# Shaping a minibinder against the ribonuclease P protein component

The target is the protein component of ribonuclease P.

Target sequence: MLPTENRLRRRQDFAAAVKRGRRAGRPLLVVHLQREAVPEAGSDRNSDSRPHVAEGLPPARAGFVVSKAVGPAVVRNAVKRRLRHLVGERLSRLPAGSLIVVRALPAAATAPYPDLAHDLDAALRRVLRSEPAGGAPTGTGR

Starting binder sequence: YPAKYEGLSPEELVREAEKEMNRRFDNYDALEAAGDESGADIAWDAFEIAFFDNYDAKLDLAARQQ

Modelled complex:
């Protein structure tokens, strides 16, 4: 189980990650990642609104979605637990203040743990990359 | 989508999925306020699923209206 400070529990934060975050689809899962919206231009980011809370930014927060299409409740809980563990091991790689939502796809129900880890890492590489072209990635599939 | 949405128009699907999402969030909110942490965790998970039903319904509607 993730610590309380690493769990998404606000509706608007969950919505921000899904609607405005970067999306990467893999065969076993989809990742949505919203980075902290504070501008990164130059070094000015460390003093402005008292909050340039770089030192005080909350840790990354995660949500996990496993729909009924994945399987019965026992299967869904197992997949969700595995995703929590995988993301928990990778939280230090996410920028502070990040919001991440991981959505399991039906194939995750029977996938080996290493395959889930591979897909998560591939998705993270895509959403953490510096700006690729395209402000509207959701309409293009993967 | 859950089977209860079968046969709805795209616009009806969006509206019904949004209503269900809101009901599940209200349930979560009430359980949090009551201090029922286990119930709130379960309700939050249910809200997440309904959120994506509504999100997907909106995308499907937009694609059909193109």
């Amino acid at each position: 189980m993730l610590p309380t400070e690493n769990r998404l529990r606000r509706r608007q934060d969950f919505a921000a990650a899904v609607k405005r975050g970067r999306r990467a689809g893999r065969p076993l899962l989809v990742v949505h990642l919203q980075r902290e919206a504070v501008p990164e231009a130059g070094s000015d980011r460390n003093s402005d609104s008292r909050p340039h809370v770089a030192e005080g930014l909350p840790p990354a927060r995660a949500g996990f979605v496993v729909s009924k299409a994945v399987g019965p409740a026992v299967v869904r809980n197992a997949v969700k637990r595995r995703l929590r563990h995988l993301v928990g091991e990778r939280l230090s790689r996410l920028p502070a203040g990040s919001l991440i939502v991981v959505r399991a796809l039906p194939a995750a129900a029977t996938a080996p743990y290493p395959d889930l880890a591979h897909d998560l890492d591939a998705a993270l590489r895509r959403v953490l990359r510096s700006e690729p072209a395209g402000g509207a990635p959701t309409g293009t599939g993967r | 989508y859950p089977a209860k949405y079968e046969g709805l128009s795209p616009e009806e699907l969006v509206r019904e999925a949004e209503k269900e999402m809101n009901r599940r969030f209200d349930n979560y909110d009430a359980l949090e306020a009551a201090g029922d942490e286990s119930g709130a965790d379960i309700a939050w998970d249910a809200f997440e699923i309904a959120f994506f039903d509504n999100y997907d319904a909106k995308l499907d509607l937009a694609a059909r209206q193109q």

Every structure and change in binding described here is a computed prediction, not a measurement.

## The binder's side facing target Lys19

Round 1 mutates binder tyrosine 1 to proline and lysine 58 to glutamate. Tyr1, in a loop, has no lasting target contact, while Lys58, on the second helix, sits near the target's similarly charged Lys19. Computationally, this binder compares very favorably with the start and becomes the best design so far. Glu58 forms a salt bridge with Lys19, Pro1 stays free, and binder Ile49 loses contact with target Val66. Turning repulsion into attraction probably explains the gain, although neither mutation is tested alone.

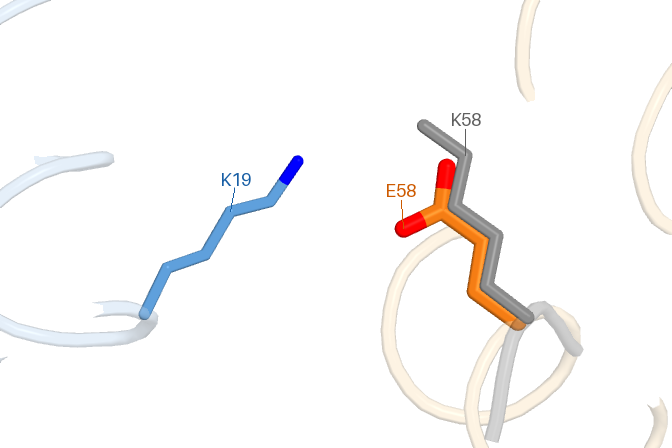
Lysine 58 to glutamate beside target Lys19, with the old side chain gray, the new one orange and the target blue. Throughout, dashed lines are the polar contacts of just the one model drawn; the discussion ignores those that don't recur across predictions.

## The aromatic residues around target Phe14

Round 2 mutates phenylalanine 52 to proline in the binder's second helix, where the ring rests against target Phe14, Val18, Val65, Val101 and Arg103. Should this be adopted, the target is expected to be held far more weakly. No reliable bound arrangement emerges. Proline likely both empties a largely hydrophobic site and disturbs the helix.

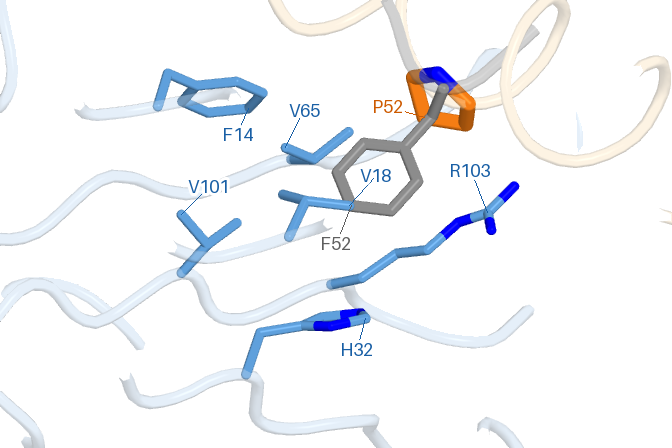
Phenylalanine 52 to proline, overlaid on the earlier pose, near target Phe14, Val18, Val65 and Val101.

Round 3 combines phenylalanine 25 to tryptophan with tryptophan 44 to glutamate. Phe25, on the binder's first helix, leans on target Arg11. Trp44, on the second, lies against target Leu8, Arg9, Arg10 and Phe14 and hydrogen-bonds to the Leu8 backbone. The variant is predicted to perform far worse than the best design so far, and its placement is uncertain. Losing the broad ring of Trp44 is a plausible cause, but added bulk at position 25 may contribute.

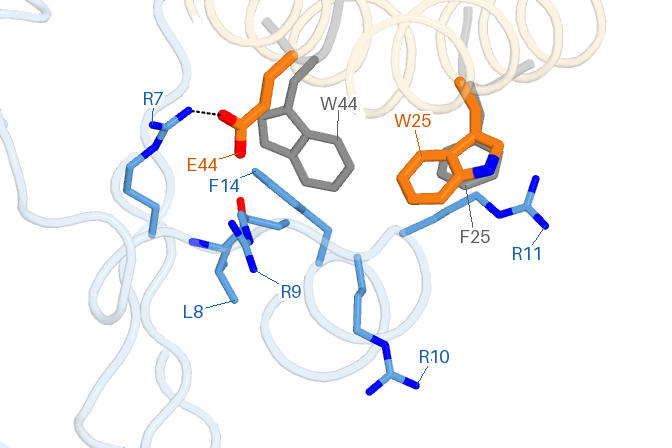
Tryptophan 44 to glutamate and phenylalanine 25 to tryptophan, with target Arg7 through Arg11 and Phe14.

Round 4 mutates phenylalanine 51 to methionine, replacing a second-helix ring that covers target Phe14, Ala15, Val18 and Lys19. In this binder, the mutation greatly impairs predicted binding. The complex is no longer well defined, perhaps because a flexible chain cannot reproduce the ring's flat packing surface.

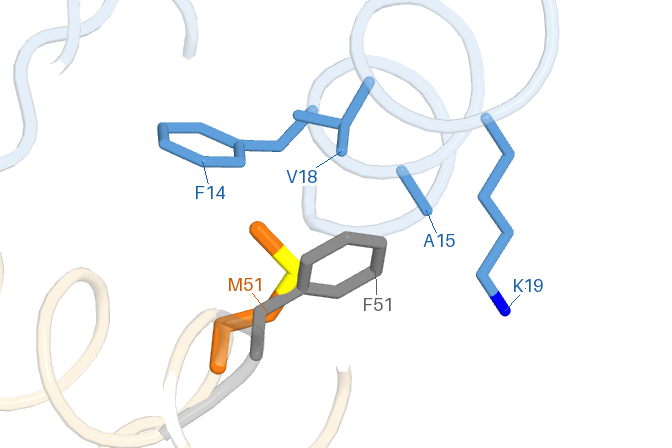
Phenylalanine 51 to methionine, with target Phe14, Ala15, Val18 and Lys19.

Round 5 tries phenylalanine 51 to leucine against that same target helix. Computed binding compares very unfavorably with the best design so far, again without a dependable pose. Since leucine and methionine are both nonpolar, hydrophobicity alone seems insufficient here.

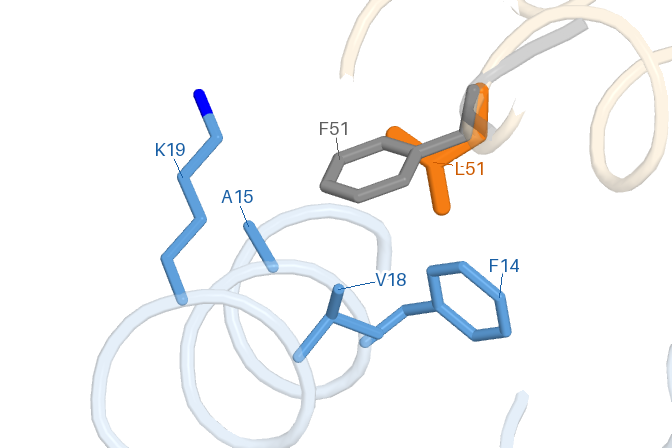
Phenylalanine 51 to leucine, overlaid on the earlier pose, with target Phe14, Ala15, Val18 and Lys19.

## The charges facing target Arg103 and Lys80

Round 6 mutates aspartate 56 to glutamine on the binder's second helix, where Asp56 forms a salt bridge with target Arg103. With this change, the target is expected to be held more weakly. Gln56 finds no stable partner, which suggests that the charge pair is useful.

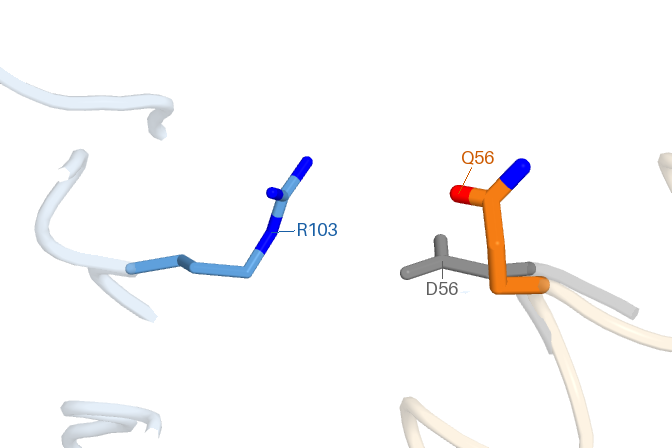
Aspartate 56 to glutamine beside target Arg103.

Round 7 mutates glutamate 48 to lysine on the same helix. Glu48 touches target Phe14 and Val65 and forms a salt bridge with target Lys80. The variant performs better in prediction and becomes the best design so far. Lys48 gives up the bridge but keeps the packing and hydrogen-bonds to the backbone of target Phe64. Elsewhere, binder Trp44 gains contact with target Arg11, and binder Phe47 leaves target Phe14. Lysine's long hydrocarbon stem can pack while its amine reaches a backbone carbonyl, a combination that may outweigh the lost bridge.

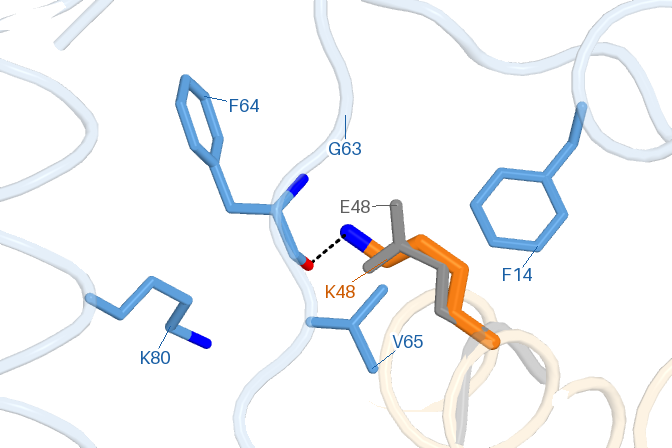
Glutamate 48 to lysine, with target Phe14, Phe64, Val65 and Lys80.

## The hydrophobic patch and its borders

Round 8 mutates binder phenylalanine 52 to tyrosine, at a site now lined by target Phe14, Val18, His32, Val65, Val101 and Arg103. Introducing it severely impairs modelled binding, and no trustworthy complex results. Tyrosine adds only a hydroxyl, so the site may lack room or a hydrogen-bond partner for it.

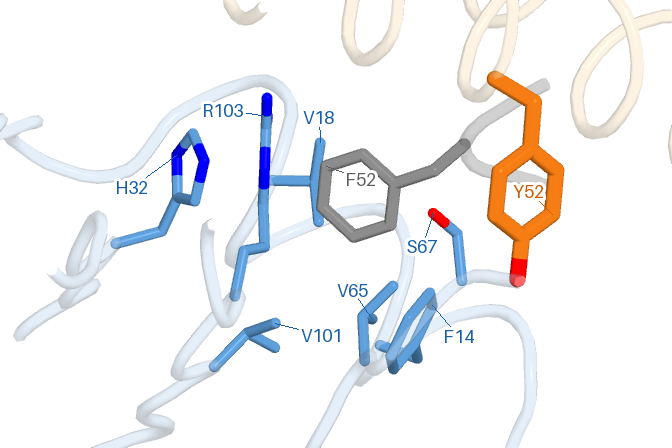
Phenylalanine 52 to tyrosine among target Phe14, Val18, His32, Val65, Val101 and Arg103.

Round 9 mutates binder glutamate 58 to tryptophan. In the best design so far, Glu58 only grazes target Lys19. Computationally, the mutant binds far less favorably and has no settled position. So faint a contact does not explain so large a loss.

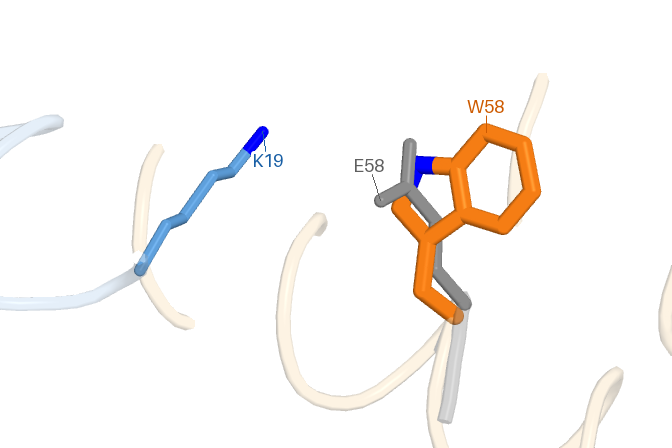
Glutamate 58 to tryptophan, overlaid on the earlier pose, beside target Lys19.

Round 10 pairs proline 2 to lysine with tryptophan 44 to phenylalanine. Binder Pro2 is a loop residue without a steady partner, whereas Trp44 spans target Leu8 through Arg11 and Phe14. Should both be adopted, the predicted hold on the target becomes much weaker. Lys2 stays free, and Phe44 touches only target Arg9. The smaller ring lacks the NH that bonds to the Leu8 backbone, making it the likelier cause, though it is not isolated.

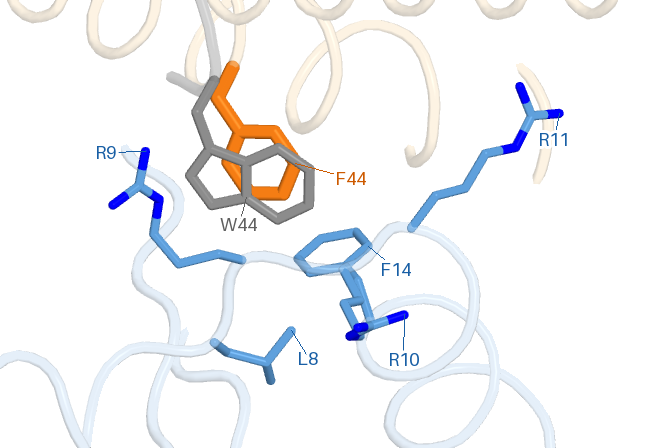
Tryptophan 44 to phenylalanine, with target Leu8 through Arg11 and Phe14.

Round 11 combines lysine 48 to leucine with isoleucine 49 to aspartate. Binder Lys48 contacts target Phe14, Val65 and the Phe64 backbone, and its neighbor Ile49 rests on target Ser67. This variant is predicted to perform far worse than the best design so far. Leu48 packs without the hydrogen bond, and Asp49 merely brushes target Val66, Ser67 and Lys68. Binder Tyr28 and Trp44 lose their bonds to the target backbone, and Trp44 leaves target Arg11, suggesting that the disturbance spreads.

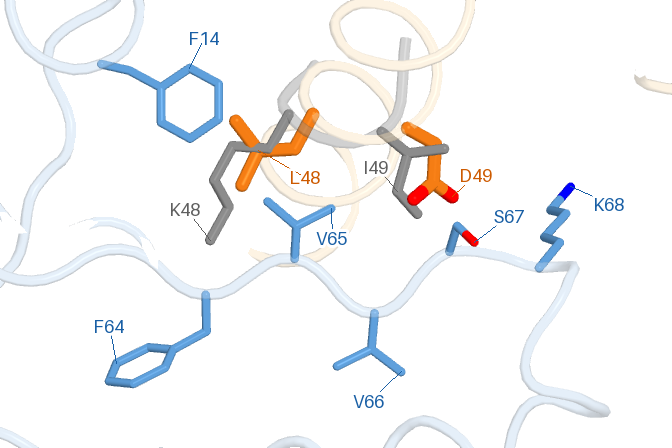
Lysine 48 to leucine and isoleucine 49 to aspartate, with target Phe14 and Phe64 through Lys68.

Round 12 makes lysine 48 to leucine alone, starting from the same contacts. The mutation impairs predicted binding, though less than the pair does. Leu48 still meets target Phe14 and Val65, so the missing bond to target Phe64 probably accounts for the loss. The comparison also implies that Asp49 adds harm in round 11.

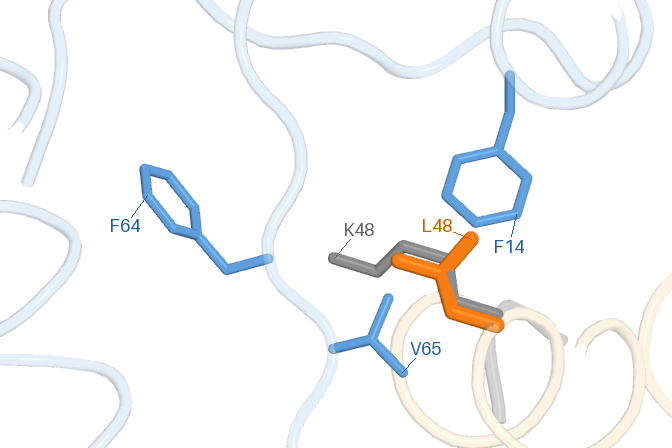
Lysine 48 to leucine, with target Phe14, Phe64 and Val65.

Round 13 mutates phenylalanine 47 to tryptophan and phenylalanine 51 to tyrosine, both on the binder's second helix. Phe47 lies on target Arg11, and Phe51 on target Phe14, Ala15, Val18 and Lys19. Computed binding is far less favorable than for the best design so far. The binder shifts, both new rings touch only Phe14, and binder Asn22 loses its hydrogen bond to Arg11. One or both larger rings may not fit the original arrangement.

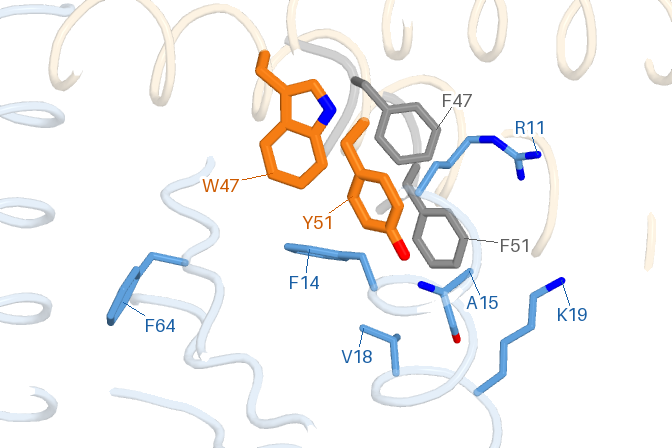
Phenylalanine 51 to tyrosine and phenylalanine 47 to tryptophan, near target Arg11, Phe14, Ala15, Val18 and Lys19.

Round 14 mutates binder glutamate 58 to isoleucine, replacing the residue that lightly touches target Lys19. If it is adopted, the target is expected to be held far more loosely. No clear docking is found. As with tryptophan, losing a negative charge near a basic surface may matter, but the contacts do not establish this.

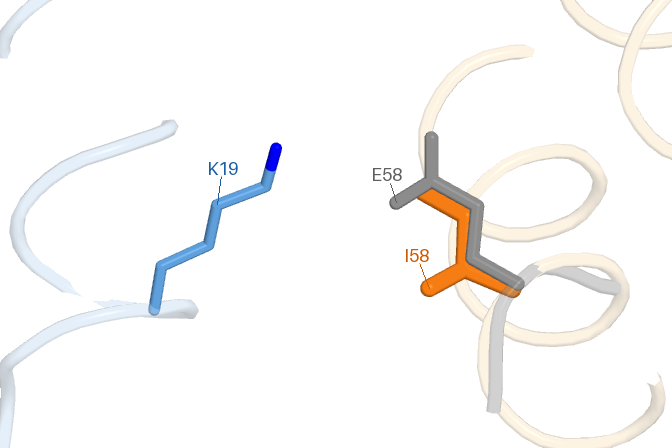
Glutamate 58 to isoleucine, overlaid on the earlier pose, beside target Lys19.

## Charged and aromatic positions across both helices

Round 15 joins aspartate 45 to arginine with phenylalanine 52 to methionine. On the binder's second helix, Asp45 pairs with target Lys80, and Phe52 fills the site around target Val18, Val65 and Val101. The variant performs far worse in prediction and cannot be placed with confidence. Repulsion from Lys80 and loss of ring packing are both plausible causes.

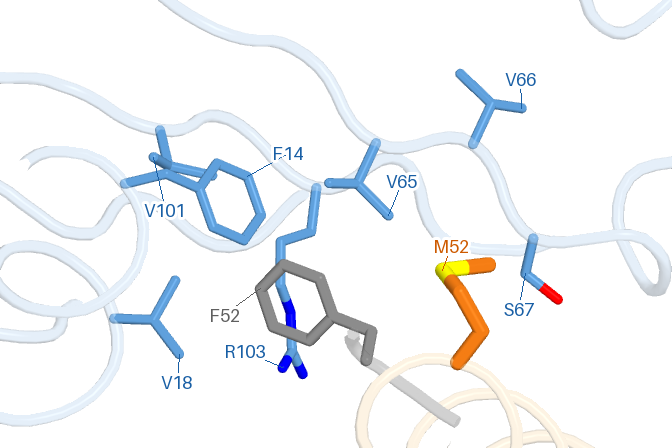
Phenylalanine 52 to methionine, near target Phe14, Val18, Val65, Val101 and Arg103.

Round 16 combines phenylalanine 25 to glutamate with lysine 48 to tryptophan. Binder Phe25 touches target Arg11, while Lys48 meets target Phe14, Val65 and the Phe64 backbone. Together, the mutations sharply impair modelled binding and leave the pose unresolved. Tryptophan may crowd lysine's site and glutamate may pack poorly, but their effects cannot be separated.

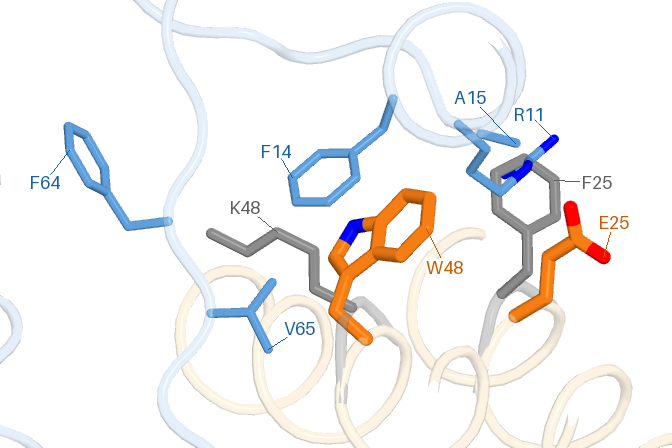
Lysine 48 to tryptophan and phenylalanine 25 to glutamate, near target Arg11, Phe14, Phe64 and Val65.

Round 17 mutates glutamate 32 to leucine and glutamate 58 to tryptophan. Glu32, on the binder's first helix, forms a salt bridge with target Arg9, and Glu58 skims target Lys19. Computationally, this binder compares very unfavorably with the best design so far and yields no reliable complex. Trp58 alone causes a large predicted loss in round 9, so the value of the Glu32 bridge remains unknown.

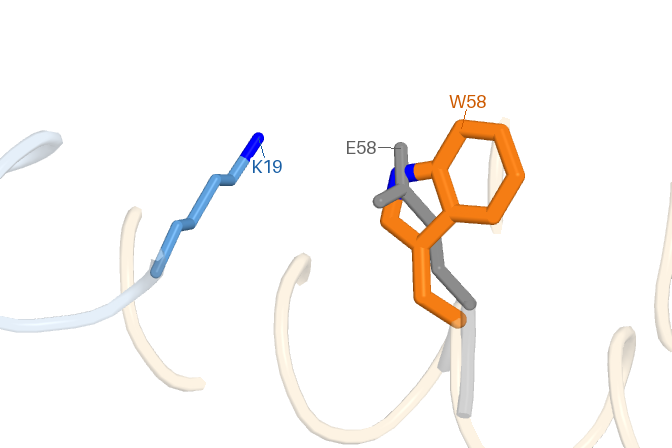
Glutamate 58 to tryptophan, laid onto the earlier pose, with target Lys19.

## The whole interface

The overall best design comes from round 7 and carries tyrosine 1 to proline, glutamate 48 to lysine and lysine 58 to glutamate. It is predicted to bind far better than the start, with a confidently modelled interface.

Final binder sequence: PPAKYEGLSPEELVREAEKEMNRRFDNYDALEAAGDESGADIAWDAFKIAFFDNYDAELDLAARQQ

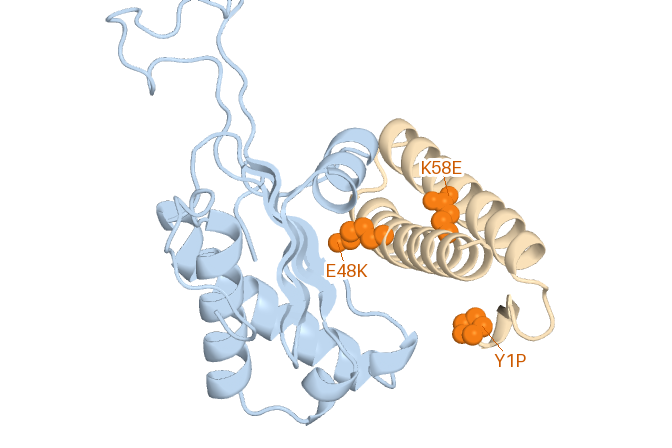
The final complex, with the target pale blue, the binder pale orange and side chains that differ from the start as orange spheres.

The predictions favor an aromatic core on the binder's second helix: tryptophan at 44 to cover the target's Leu8 loop and bond to its backbone, and phenylalanines at 51 and 52 against target Phe14 and Val18. At binder position 48, they prefer lysine, which both packs and reaches the target backbone, over glutamate or leucine.

Around this core, they favor acidic binder residues facing basic target residues, most clearly Asp56 opposite Arg103 and Glu58 near Lys19, although the latter contact is faint. The best design also keeps Glu32 and Asp41 against target Arg9, Asp45 against target Lys80, and Asn22, Phe25 and Phe47 against target Arg11, none of them tested alone. The predictions argue against substituting even similar side chains for the core rings, neutralizing position 56, or putting a bulky hydrophobic residue at 58.